The target was a DNA-binding protein of the excisionase family, from Bacillota.

Its sequence: MEDLRIKANVPLWRKYSLSIQEAAEYYGIGEKRIRQIISENRSADFVLEVGTHTRIKRELFERYLDNSSVV

The site combined helical residues, including Trp13, Arg14, Tyr26, Tyr27, Glu62, Leu65 and Asp66, with loop residues such as Gly28, Ile29 and the tail from Ser69 to Val71. The binder was an antibody Fv. Its heavy- and light-chain residues carry the prefixes H: and L: and are numbered sequentially along each chain, not by an antibody scheme. Residues without a prefix belong to the target.

The starting design: VH: EVQLVESGAEVKKPGSSVKVSCMASGGTLSNYIISWVRQAPGQGLEWMGGIYPRDGFTNYAQKFQGRVTITADASTSTVYMELSSLRSEDTAVYYCARARFNYEYYLKGNAFDVWGQGTTVTVSS VL: QSALTQPASLSGSPGQSITISCSGSSSSIFKRRYASWYQQHPGKAPKLIIYDDSKRASGVSDRLSGSKSGTTASLTISGLQAEDEADYYCSSLLYFVKYVFGGGTKLTVL

Structure prediction before any mutation:
Amino acid sequence: MEDLRIKANVPLWRKYSLSIQEAAEYYGIGEKRIRQIISENRSADFVLEVGTHTRIKRELFERYLDNSSVV
Amino acid sequence: EVQLVESGAEVKKPGSSVKVSCMASGGTLSNYIISWVRQAPGQGLEWMGGIYPRDGFTNYAQKFQGRVTITADASTSTVYMELSSLRSEDTAVYYCARARFNYEYYLKGNAFDVWGQGTTVTVSS
Amino acid sequence: QSALTQPASLSGSPGQSITISCSGSSSSIFKRRYASWYQQHPGKAPKLIIYDDSKRASGVSDRLSGSKSGTTASLTISGLQAEDEADYYCSSLLYFVKYVFGGGTKLTVL
Repeated sequence: MEDLRIKANVPLWRKYSLSIQEAAEYYGIGEKRIRQIISENRSADFVLEVGTHTRIKRELFERYLDNSSVV
Repeated sequence: EVQLVESGAEVKKPGSSVKVSCMASGGTLSNYIISWVRQAPGQGLEWMGGIYPRDGFTNYAQKFQGRVTITADASTSTVYMELSSLRSEDTAVYYCARARFNYEYYLKGNAFDVWGQGTTVTVSS
Repeated sequence: QSALTQPASLSGSPGQSITISCSGSSSSIFKRRYASWYQQHPGKAPKLIIYDDSKRASGVSDRLSGSKSGTTASLTISGLQAEDEADYYCSSLLYFVKYVFGGGTKLTVL
């Protein structure tokens, strides 16, 4: 096995932004619920649009969750 | 048998900082999350923050963000917690505790199976 | 204000069974997470008694059992004895590295 695969696999807690699937795994919140939160907060600082894909800024979304009603 | 041995009691003045150490004896910290949990007199357990020593990732309770810094030294199997801008309400027993990291299930979160003996920090004018 | 809520105190008589509840503020806390329970006698460090919702730590009496249903974890102590008089805390992981404790329950054995 090439060590390159290990270097390419950044653990979720080190990523700046997460895909919706990655965010669901990291935060223990369903993908549908995360998409709902995004739709309710389109202009929020934790939303990152990359082309046609929506990503979650990891640290900022954690702060949102800490400051809101638990989802 | 693994033990967590904490540094000795501290008496501090308001506005100063304290740094408490937690050394793993009889094992390593590589697959563990090390947390600091404090308990003010007559109060409950309060999680302050923790570190995954393998890569230095830290997380903190929002209440302590900006005042607490947790670091690890893998060569000595020791974790440190520094709390700055001390106030009288920071008077408490400070415990370190370890939980096994489960790589397959990030949020499984294993229990704190080993606790330090506690370090009393007294902040008085 | 903890994400985990426990009753502040409970009491029971010797020989009785008592259940301490630990309620998550959201179903997601306990859906993908495990509850753990700690016993603390005065002047002592906390001691792990239950992990993975229902598994007893080494050396813990089979009178102590844990369970979880929906958003609530429970610690049940059967055949109460004087030595069970202690503070009890539930805990779980919120996010990577970030744990939370319930507020604790003081159990009195009368």

All structures, and every verdict on whether binding rose, fell or held, were computed rather than measured. Each candidate was built from the best design so far, called the working design, and compared with it.

The first candidate combined H:G56R and L:K98P. H:Gly56, in CDR-H2, only grazed Arg14, while L:Lys98, in CDR-L3, formed salt bridges with Glu62 and Asp66. It scored far below the working design. No reliable bound structure emerged, so any explanation is an inference. Proline could not replace the lysine's positive charge beside the acidic pair, and the new arginine may have been repelled by Arg14.

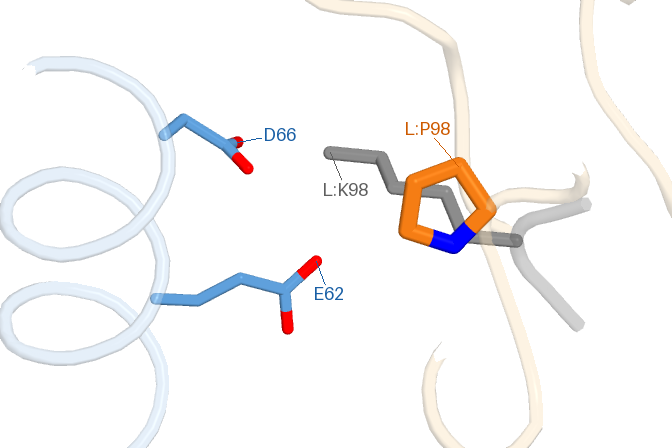
L:K98P near Glu62 and Asp66, with the variant laid onto the earlier pose, the old side chain in gray, the new one in orange and target residues in blue. In every panel, a dashed line is a polar contact in that particular model; the text counts only contacts that most of the models share.

H:D55E and H:F57Y were both in CDR-H2. H:Asp55 hydrogen-bonded to Trp13 and held Arg14 through a salt bridge and a backbone hydrogen bond, while H:Phe57 lay against both residues. The pair underperformed in silico, and its placement on the target was uncertain. Glutamate keeps aspartate's charge but carries it one carbon farther out, which may have spoiled the fit. The tyrosine's contribution could not be separated.

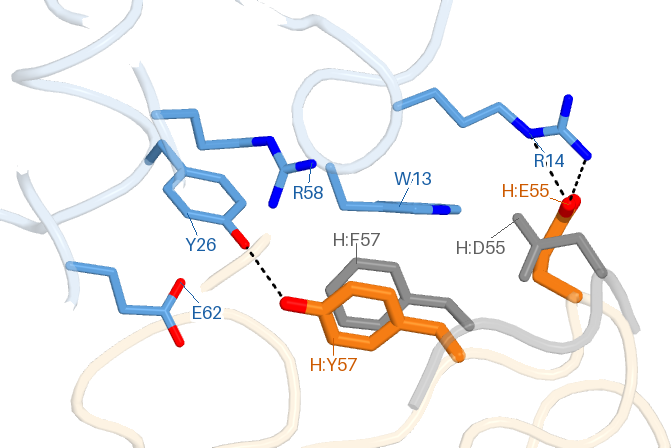
H:F57Y and H:D55E, shown with Trp13, Arg14, Tyr26, Arg58 and Glu62.

Another candidate joined H:D55E to H:F57R and H:F101M. Like the two CDR-H2 residues, H:Phe101 in CDR-H3 touched Trp13. This design scored below the working design and yielded no dependable pose. It had given up two aromatic neighbours of the tryptophan and put a positive charge near Arg14, either of which could have added to any cost of the glutamate.

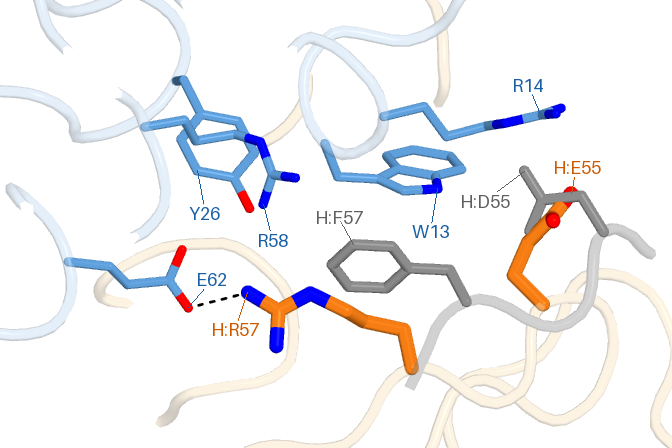
H:F57R and H:D55E, with Trp13, Arg14 and Arg58 among the target residues drawn.

H:D55E was then paired with H:Y106R. The aspartate bridged Trp13 and Arg14, and H:Tyr106 in CDR-H3 rested against Leu12, Trp13 and Tyr26. The result again fell below the working design, with the binding mode unresolved. A flexible, charged arginine was plausibly a poor substitute for a ring on this largely hydrophobic patch, although the glutamate might have been responsible too.

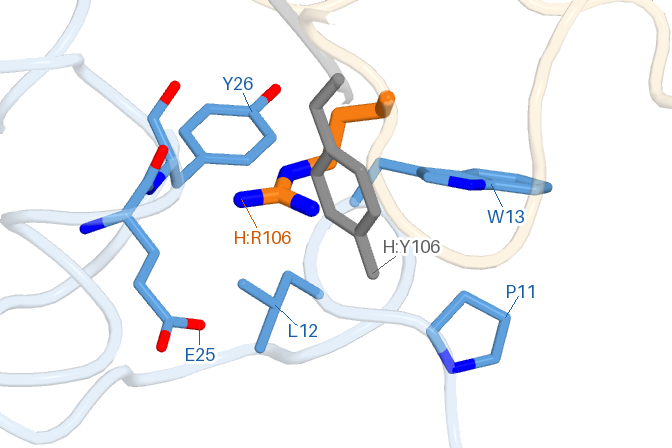
H:Y106R near Leu12, Trp13 and Tyr26.

The replacements H:D55T, H:G56A and L:F96M altered the two neighbours facing Arg14 and a CDR-L3 phenylalanine that contacted Trp13 and Tyr26. In silico, the combination underperformed by a wide margin. The complex could not be modelled with confidence. Threonine has no charge with which to form a salt bridge, and methionine, though hydrophobic, offers no flat face to aromatic partners. Either loss could have mattered.

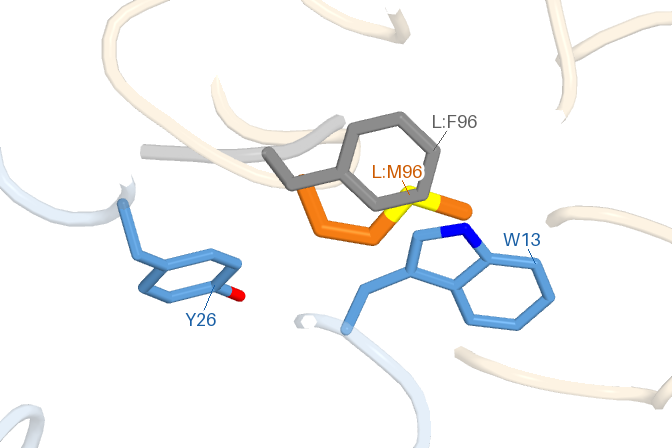
L:F96M beside Trp13 and Tyr26.

Next, H:D55E accompanied L:R32I, changing the partner of Trp13 and Arg14 along with a CDR-L1 arginine that leaned on Gly28. This candidate scored below the working design and had no trustworthy pose. The glutamate had now underperformed alongside four different sets of replacements. It was never tested alone, but the pattern suggested that this position needed aspartate's short reach as well as its charge.

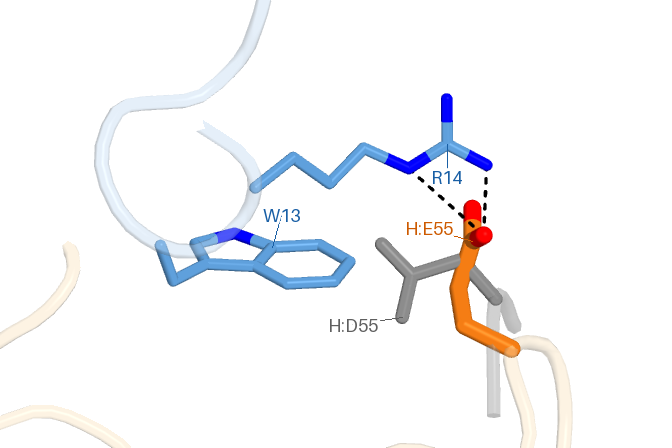
H:D55E with Trp13 and Arg14.

H:L107F and L:F96L exchanged leucine and phenylalanine in opposite directions. H:Leu107 in CDR-H3 skimmed the stretch from Glu25 to Gly28, whereas L:Phe96 sat against Trp13 and Tyr26. The exchange underperformed the working design in silico. With no clear structure to inspect, two explanations remained open: leucine may have covered the target's rings less well, or the new phenylalanine may have crowded the edge of the site.

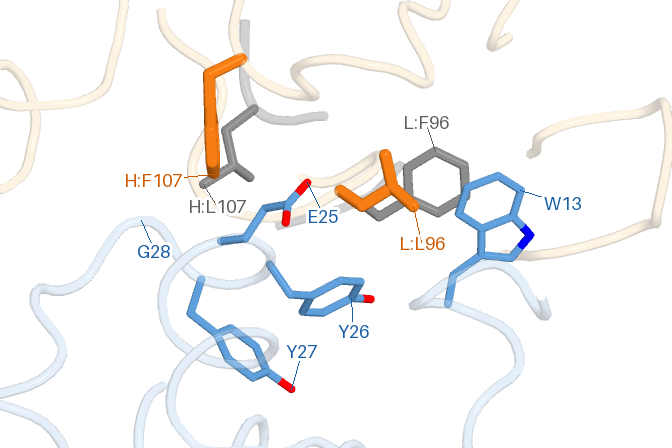
H:L107F and L:F96L, shown with Trp13 and the stretch from Glu25 to Gly28.

Two prolines entered with H:G56P and L:V97P. The glycine brushed Arg14, and the CDR-L3 valine had no lasting contact with the target. This candidate scored above the working design and took its place.

Neither proline engaged the target more than its predecessor, but contacts changed elsewhere. H:Asp55 gained packing against Trp13 while losing its backbone hydrogen bond to Arg14, H:Leu107 settled against Glu25, and L:Ser28 hydrogen-bonded to the Gly28 backbone. H:Gln62 let go of Asn67, and H:Tyr103 of Trp13. Because proline restricts the backbone, one or both replacements may have steadied a loop in a useful shape. Glycine was evidently not essential at H:56, despite the earlier candidates with arginine or alanine there.

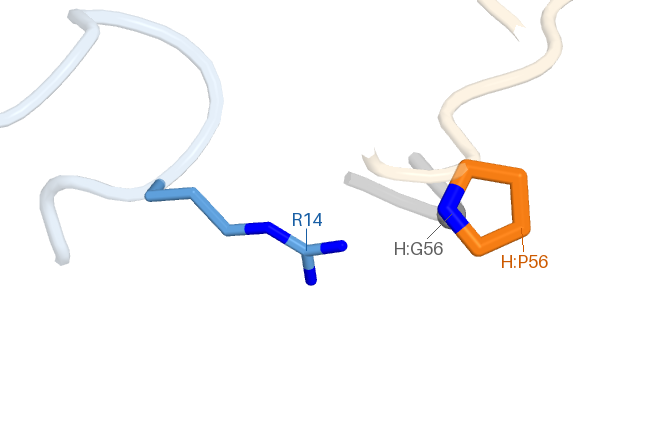
H:G56P next to Arg14.

On this background, L:Y95F and L:F96Y moved a hydroxyl from one CDR-L3 ring to the next. L:Tyr95 touched Tyr26, Tyr27 and Glu62 and hydrogen-bonded to Asp66. L:Phe96 contacted Trp13 and made a backbone hydrogen bond to Tyr26. The candidate scored far below the working design, and no convincing pose was found. Both positions had stayed aromatic, so the likely costs were a missing hydrogen bond to Asp66, a polar group forced into a snug hydrophobic space, or both.

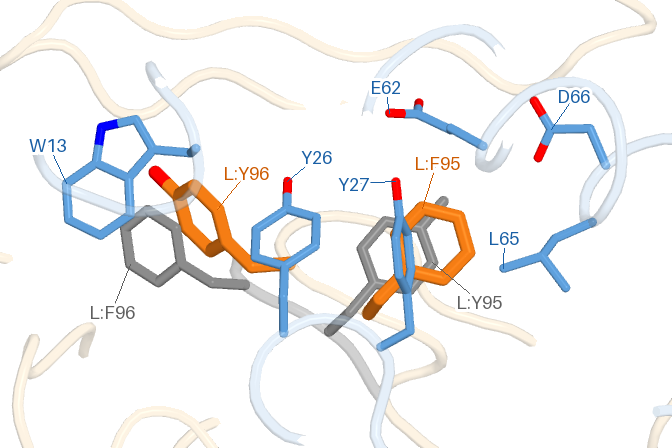
L:Y95F and L:F96Y among Trp13, Tyr26, Tyr27, Glu62, Leu65 and Asp66.

The following candidate carried H:F57Y, L:R32Y and L:L94F. H:Phe57 lay against Trp13. L:Arg32 by now touched Ala24 and Gly28 and formed a salt bridge with Glu25, while L:Leu94 in CDR-L3 lightly met Tyr26, Tyr27 and Gly28. The trio outperformed in silico and became the working design.

H:Tyr57 kept the Trp13 contact, L:Tyr32 spread over Gly28, Ile29 and Gly30, and L:Phe94 made glancing contact with Tyr26, Tyr27, Leu65 and Asp66. Elsewhere, L:Phe96 regained its packing with Tyr26, H:Tyr103 and H:Gln62 recovered their partners, and H:Asn59 lost a hydrogen bond to Glu62. Glycines leave backbone exposed for a ring to lie on, which may have offset the lost salt bridge, though no single replacement could be credited. The acceptance of H:F57Y here also pointed toward H:D55E as the trouble in their earlier pairing.

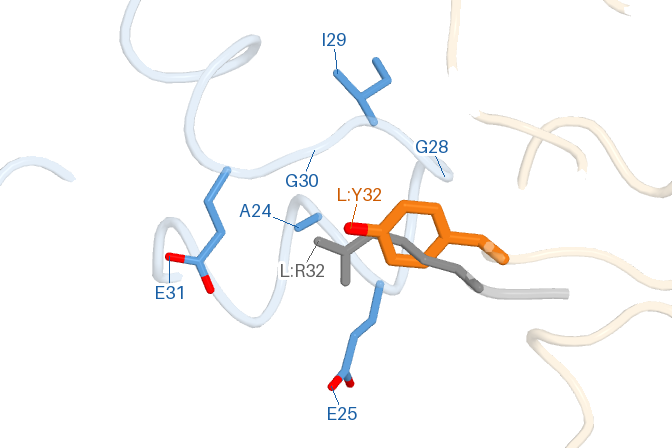
L:R32Y with Ala24, Glu25, Gly28, Ile29 and Gly30.

H:Y105S and H:L107S shortened two side chains in CDR-H3. The tyrosine had no persistent target contact, and the leucine pressed against Glu25 and Tyr26. Scoring above the working design, this candidate was carried forward.

H:Ser105 remained clear of the target and H:Ser107 just reached Gly28, but the pose shifted. H:Tyr106 gained contact with Tyr26, and L:Ser27 met the target's tail, hydrogen-bonding to the backbones of Ser69 and Val71 and touching Val70. H:Gln62 and H:Tyr103 lost their contacts. The serines themselves explained little, so the likelier reading is that less bulk let the antibody settle differently.

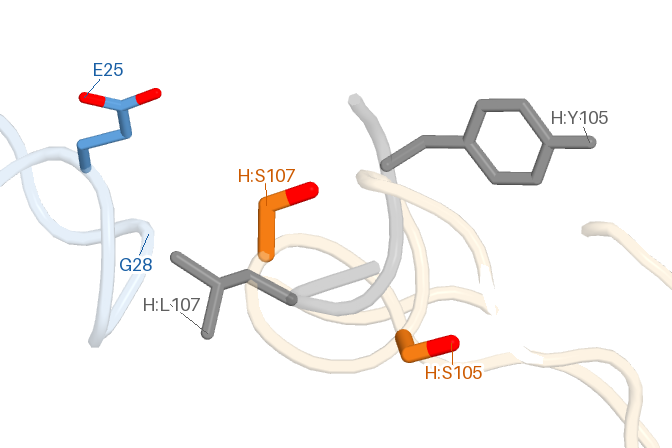
H:L107S and H:Y105S near Glu25 and Gly28, with the old binder laid onto the new pose.

Three rings were removed by H:Y106V, L:Y32V and L:F96Q. H:Tyr106 had contacted Tyr26, L:Tyr32 now lay against Ile29 and Val71, and L:Phe96 spanned Trp13 and Tyr26. The candidate underperformed heavily in silico. H:Val106 still reached Tyr26, but L:Val32 had no stable partner and L:Gln96 offered only a backbone hydrogen bond to Tyr26. The pose moved and L:Ser27 released the tail. New contacts from H:Tyr57 to Tyr26 and from H:Tyr103 to Trp13 apparently could not compensate for this and the lost aromatic surface.

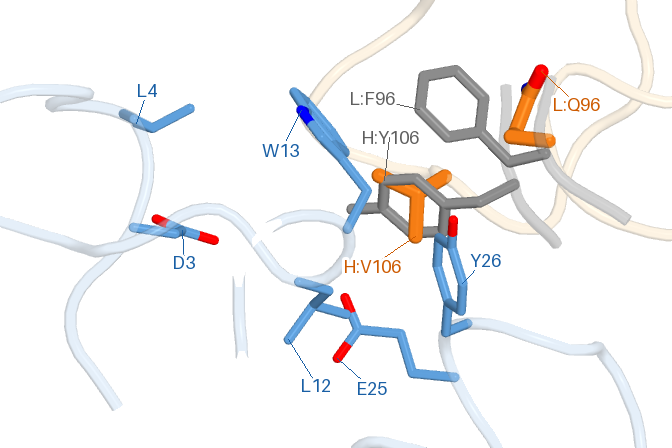
H:Y106V and L:F96Q, with Leu12, Trp13, Glu25 and Tyr26 among the residues shown.

H:Y106L, L:S28N and L:F94I came together. The tyrosine touched Tyr26, the CDR-L1 serine had no consistent partner, and L:Phe94 had settled against Leu65 and Asp66. This design scored far below the working design. In its altered pose, H:Leu106 met Leu12 and Trp13 instead, L:Asn28 grazed Val71, and L:Ile94 only skimmed Tyr27. H:Ser107 gained Glu25 and L:Tyr32 gained Gly28 and Gly30, but L:Ser27 lost the tail. The branched side chains may have been unable to hold the orientation that the rings supported.

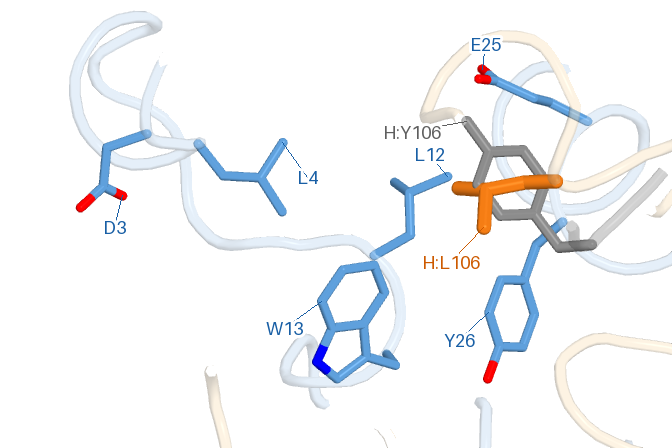
H:Y106L near Leu12, Trp13, Glu25 and Tyr26.

With H:D55T and H:Y57F, the changes returned to CDR-H2. H:Asp55 touched and hydrogen-bonded to Trp13 and formed a salt bridge with Arg14, while H:Tyr57 lay against Trp13. In silico, the pair underperformed markedly. H:Phe57 preserved the ring contact, but H:Thr55 kept only a faint touch on Trp13 and Arg14. The antibody shifted, gaining contacts through H:Gln62 and H:Tyr106 while L:Ser27 again left the tail. Loss of the aspartate's polar interactions was the likelier cause, consistent with every other candidate that replaced it.

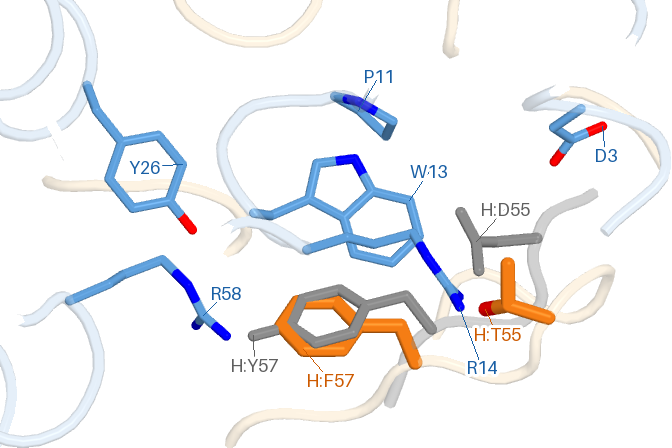
H:D55T and H:Y57F, shown with Trp13, Arg14, Tyr26 and Arg58.

L:F94Y and L:F96D changed the ring against Leu65 and Asp66 and the ring against Trp13 and Tyr26. The candidate landed far below the working design, and its bound arrangement could not be established. Putting a carboxylate between aromatic residues would be expected to cost both packing and the charge's contact with water. The effect of the added hydroxyl at L:94 remained unknown.

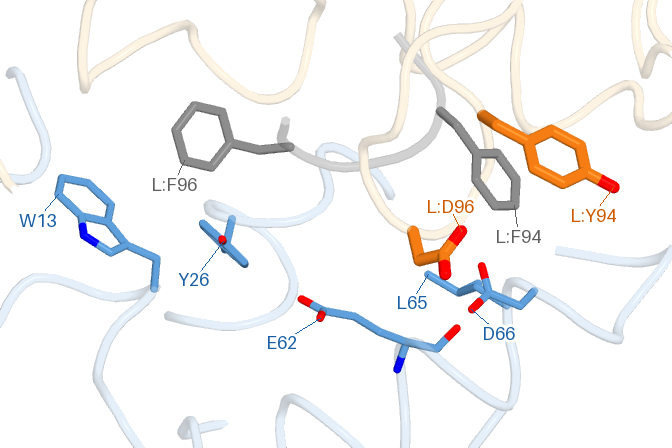
L:F96D and L:F94Y laid onto the earlier pose, with Trp13, Tyr26, Glu62, Leu65 and Asp66.

L:Y95D and L:F96I replaced adjacent rings. L:Tyr95 contacted Tyr27, Glu62, Leu65 and Asp66, hydrogen-bonding to the last, and L:Phe96 met Trp13 and Tyr26. This pair also scored far below the working design, without a credible pose. The new aspartate probably faced repulsion from Glu62 and Asp66, and isoleucine lacked the broad face of phenylalanine.

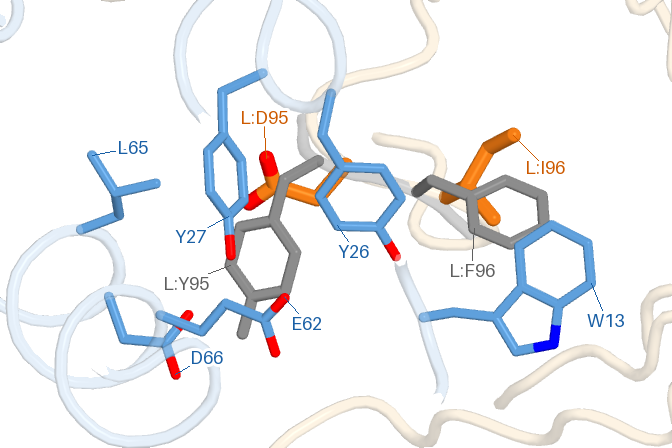
L:Y95D and L:F96I laid onto the earlier pose, among Trp13, Tyr26, Tyr27, Glu62, Leu65 and Asp66.

The best design overall was therefore the one produced by the two serine replacements. It carried H:G56P, H:F57Y, H:Y105S, H:L107S, L:R32Y, L:L94F and L:V97P, scored far above the start and had a confidently predicted interface.

Its sequence: VH: EVQLVESGAEVKKPGSSVKVSCMASGGTLSNYIISWVRQAPGQGLEWMGGIYPRDPYTNYAQKFQGRVTITADASTSTVYMELSSLRSEDTAVYYCARARFNYESYSKGNAFDVWGQGTTVTVSS VL: QSALTQPASLSGSPGQSITISCSGSSSSIFKYRYASWYQQHPGKAPKLIIYDDSKRASGVSDRLSGSKSGTTASLTISGLQAEDEADYYCSSLFYFPKYVFGGGTKLTVL

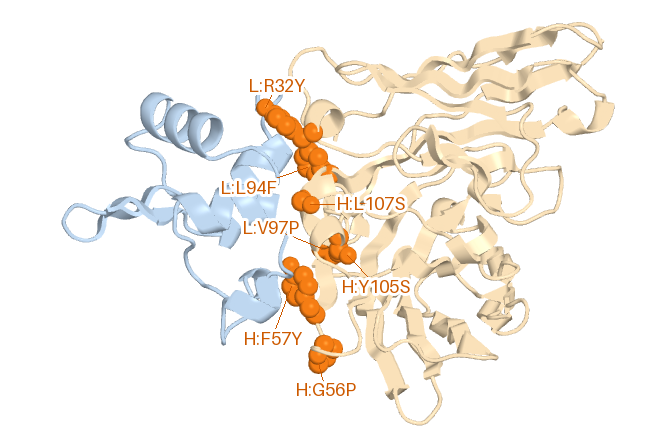
The final complex, with the target in pale blue, the binder in pale orange and the side chains that differ from the start as orange spheres.

The predictions favored a binder that surrounded the target's aromatic residues with rings of its own. H:Tyr52, H:Tyr57 and H:Phe101 met Trp13, H:Tyr106 met Tyr26, and L:Phe96 spanned both. L:Phe94 and L:Tyr95 covered Leu65 and Asp66, with the tyrosine also reaching Tyr27, while L:Tyr32 lay against Ile29 and Val71. The preferred polar anchors were a short acid at H:55 for Trp13 and Arg14, and the L:Tyr95 hydroxyl and L:Lys98 charge for Asp66. L:Arg33 held the Tyr27 backbone, and L:Ser27 held the tail. Beside these contacts, the better candidates had prolines at H:56 and L:97 and small side chains at H:105 and H:107.

The predictions argued against lengthening or neutralizing H:Asp55, replacing L:Phe96 even with tyrosine, removing the rings at L:95 or H:106, and putting acid or removing positive charge near Glu62 and Asp66. Since replacements always came in groups, these preferences were firmest where the pattern recurred most, at H:55 and L:96.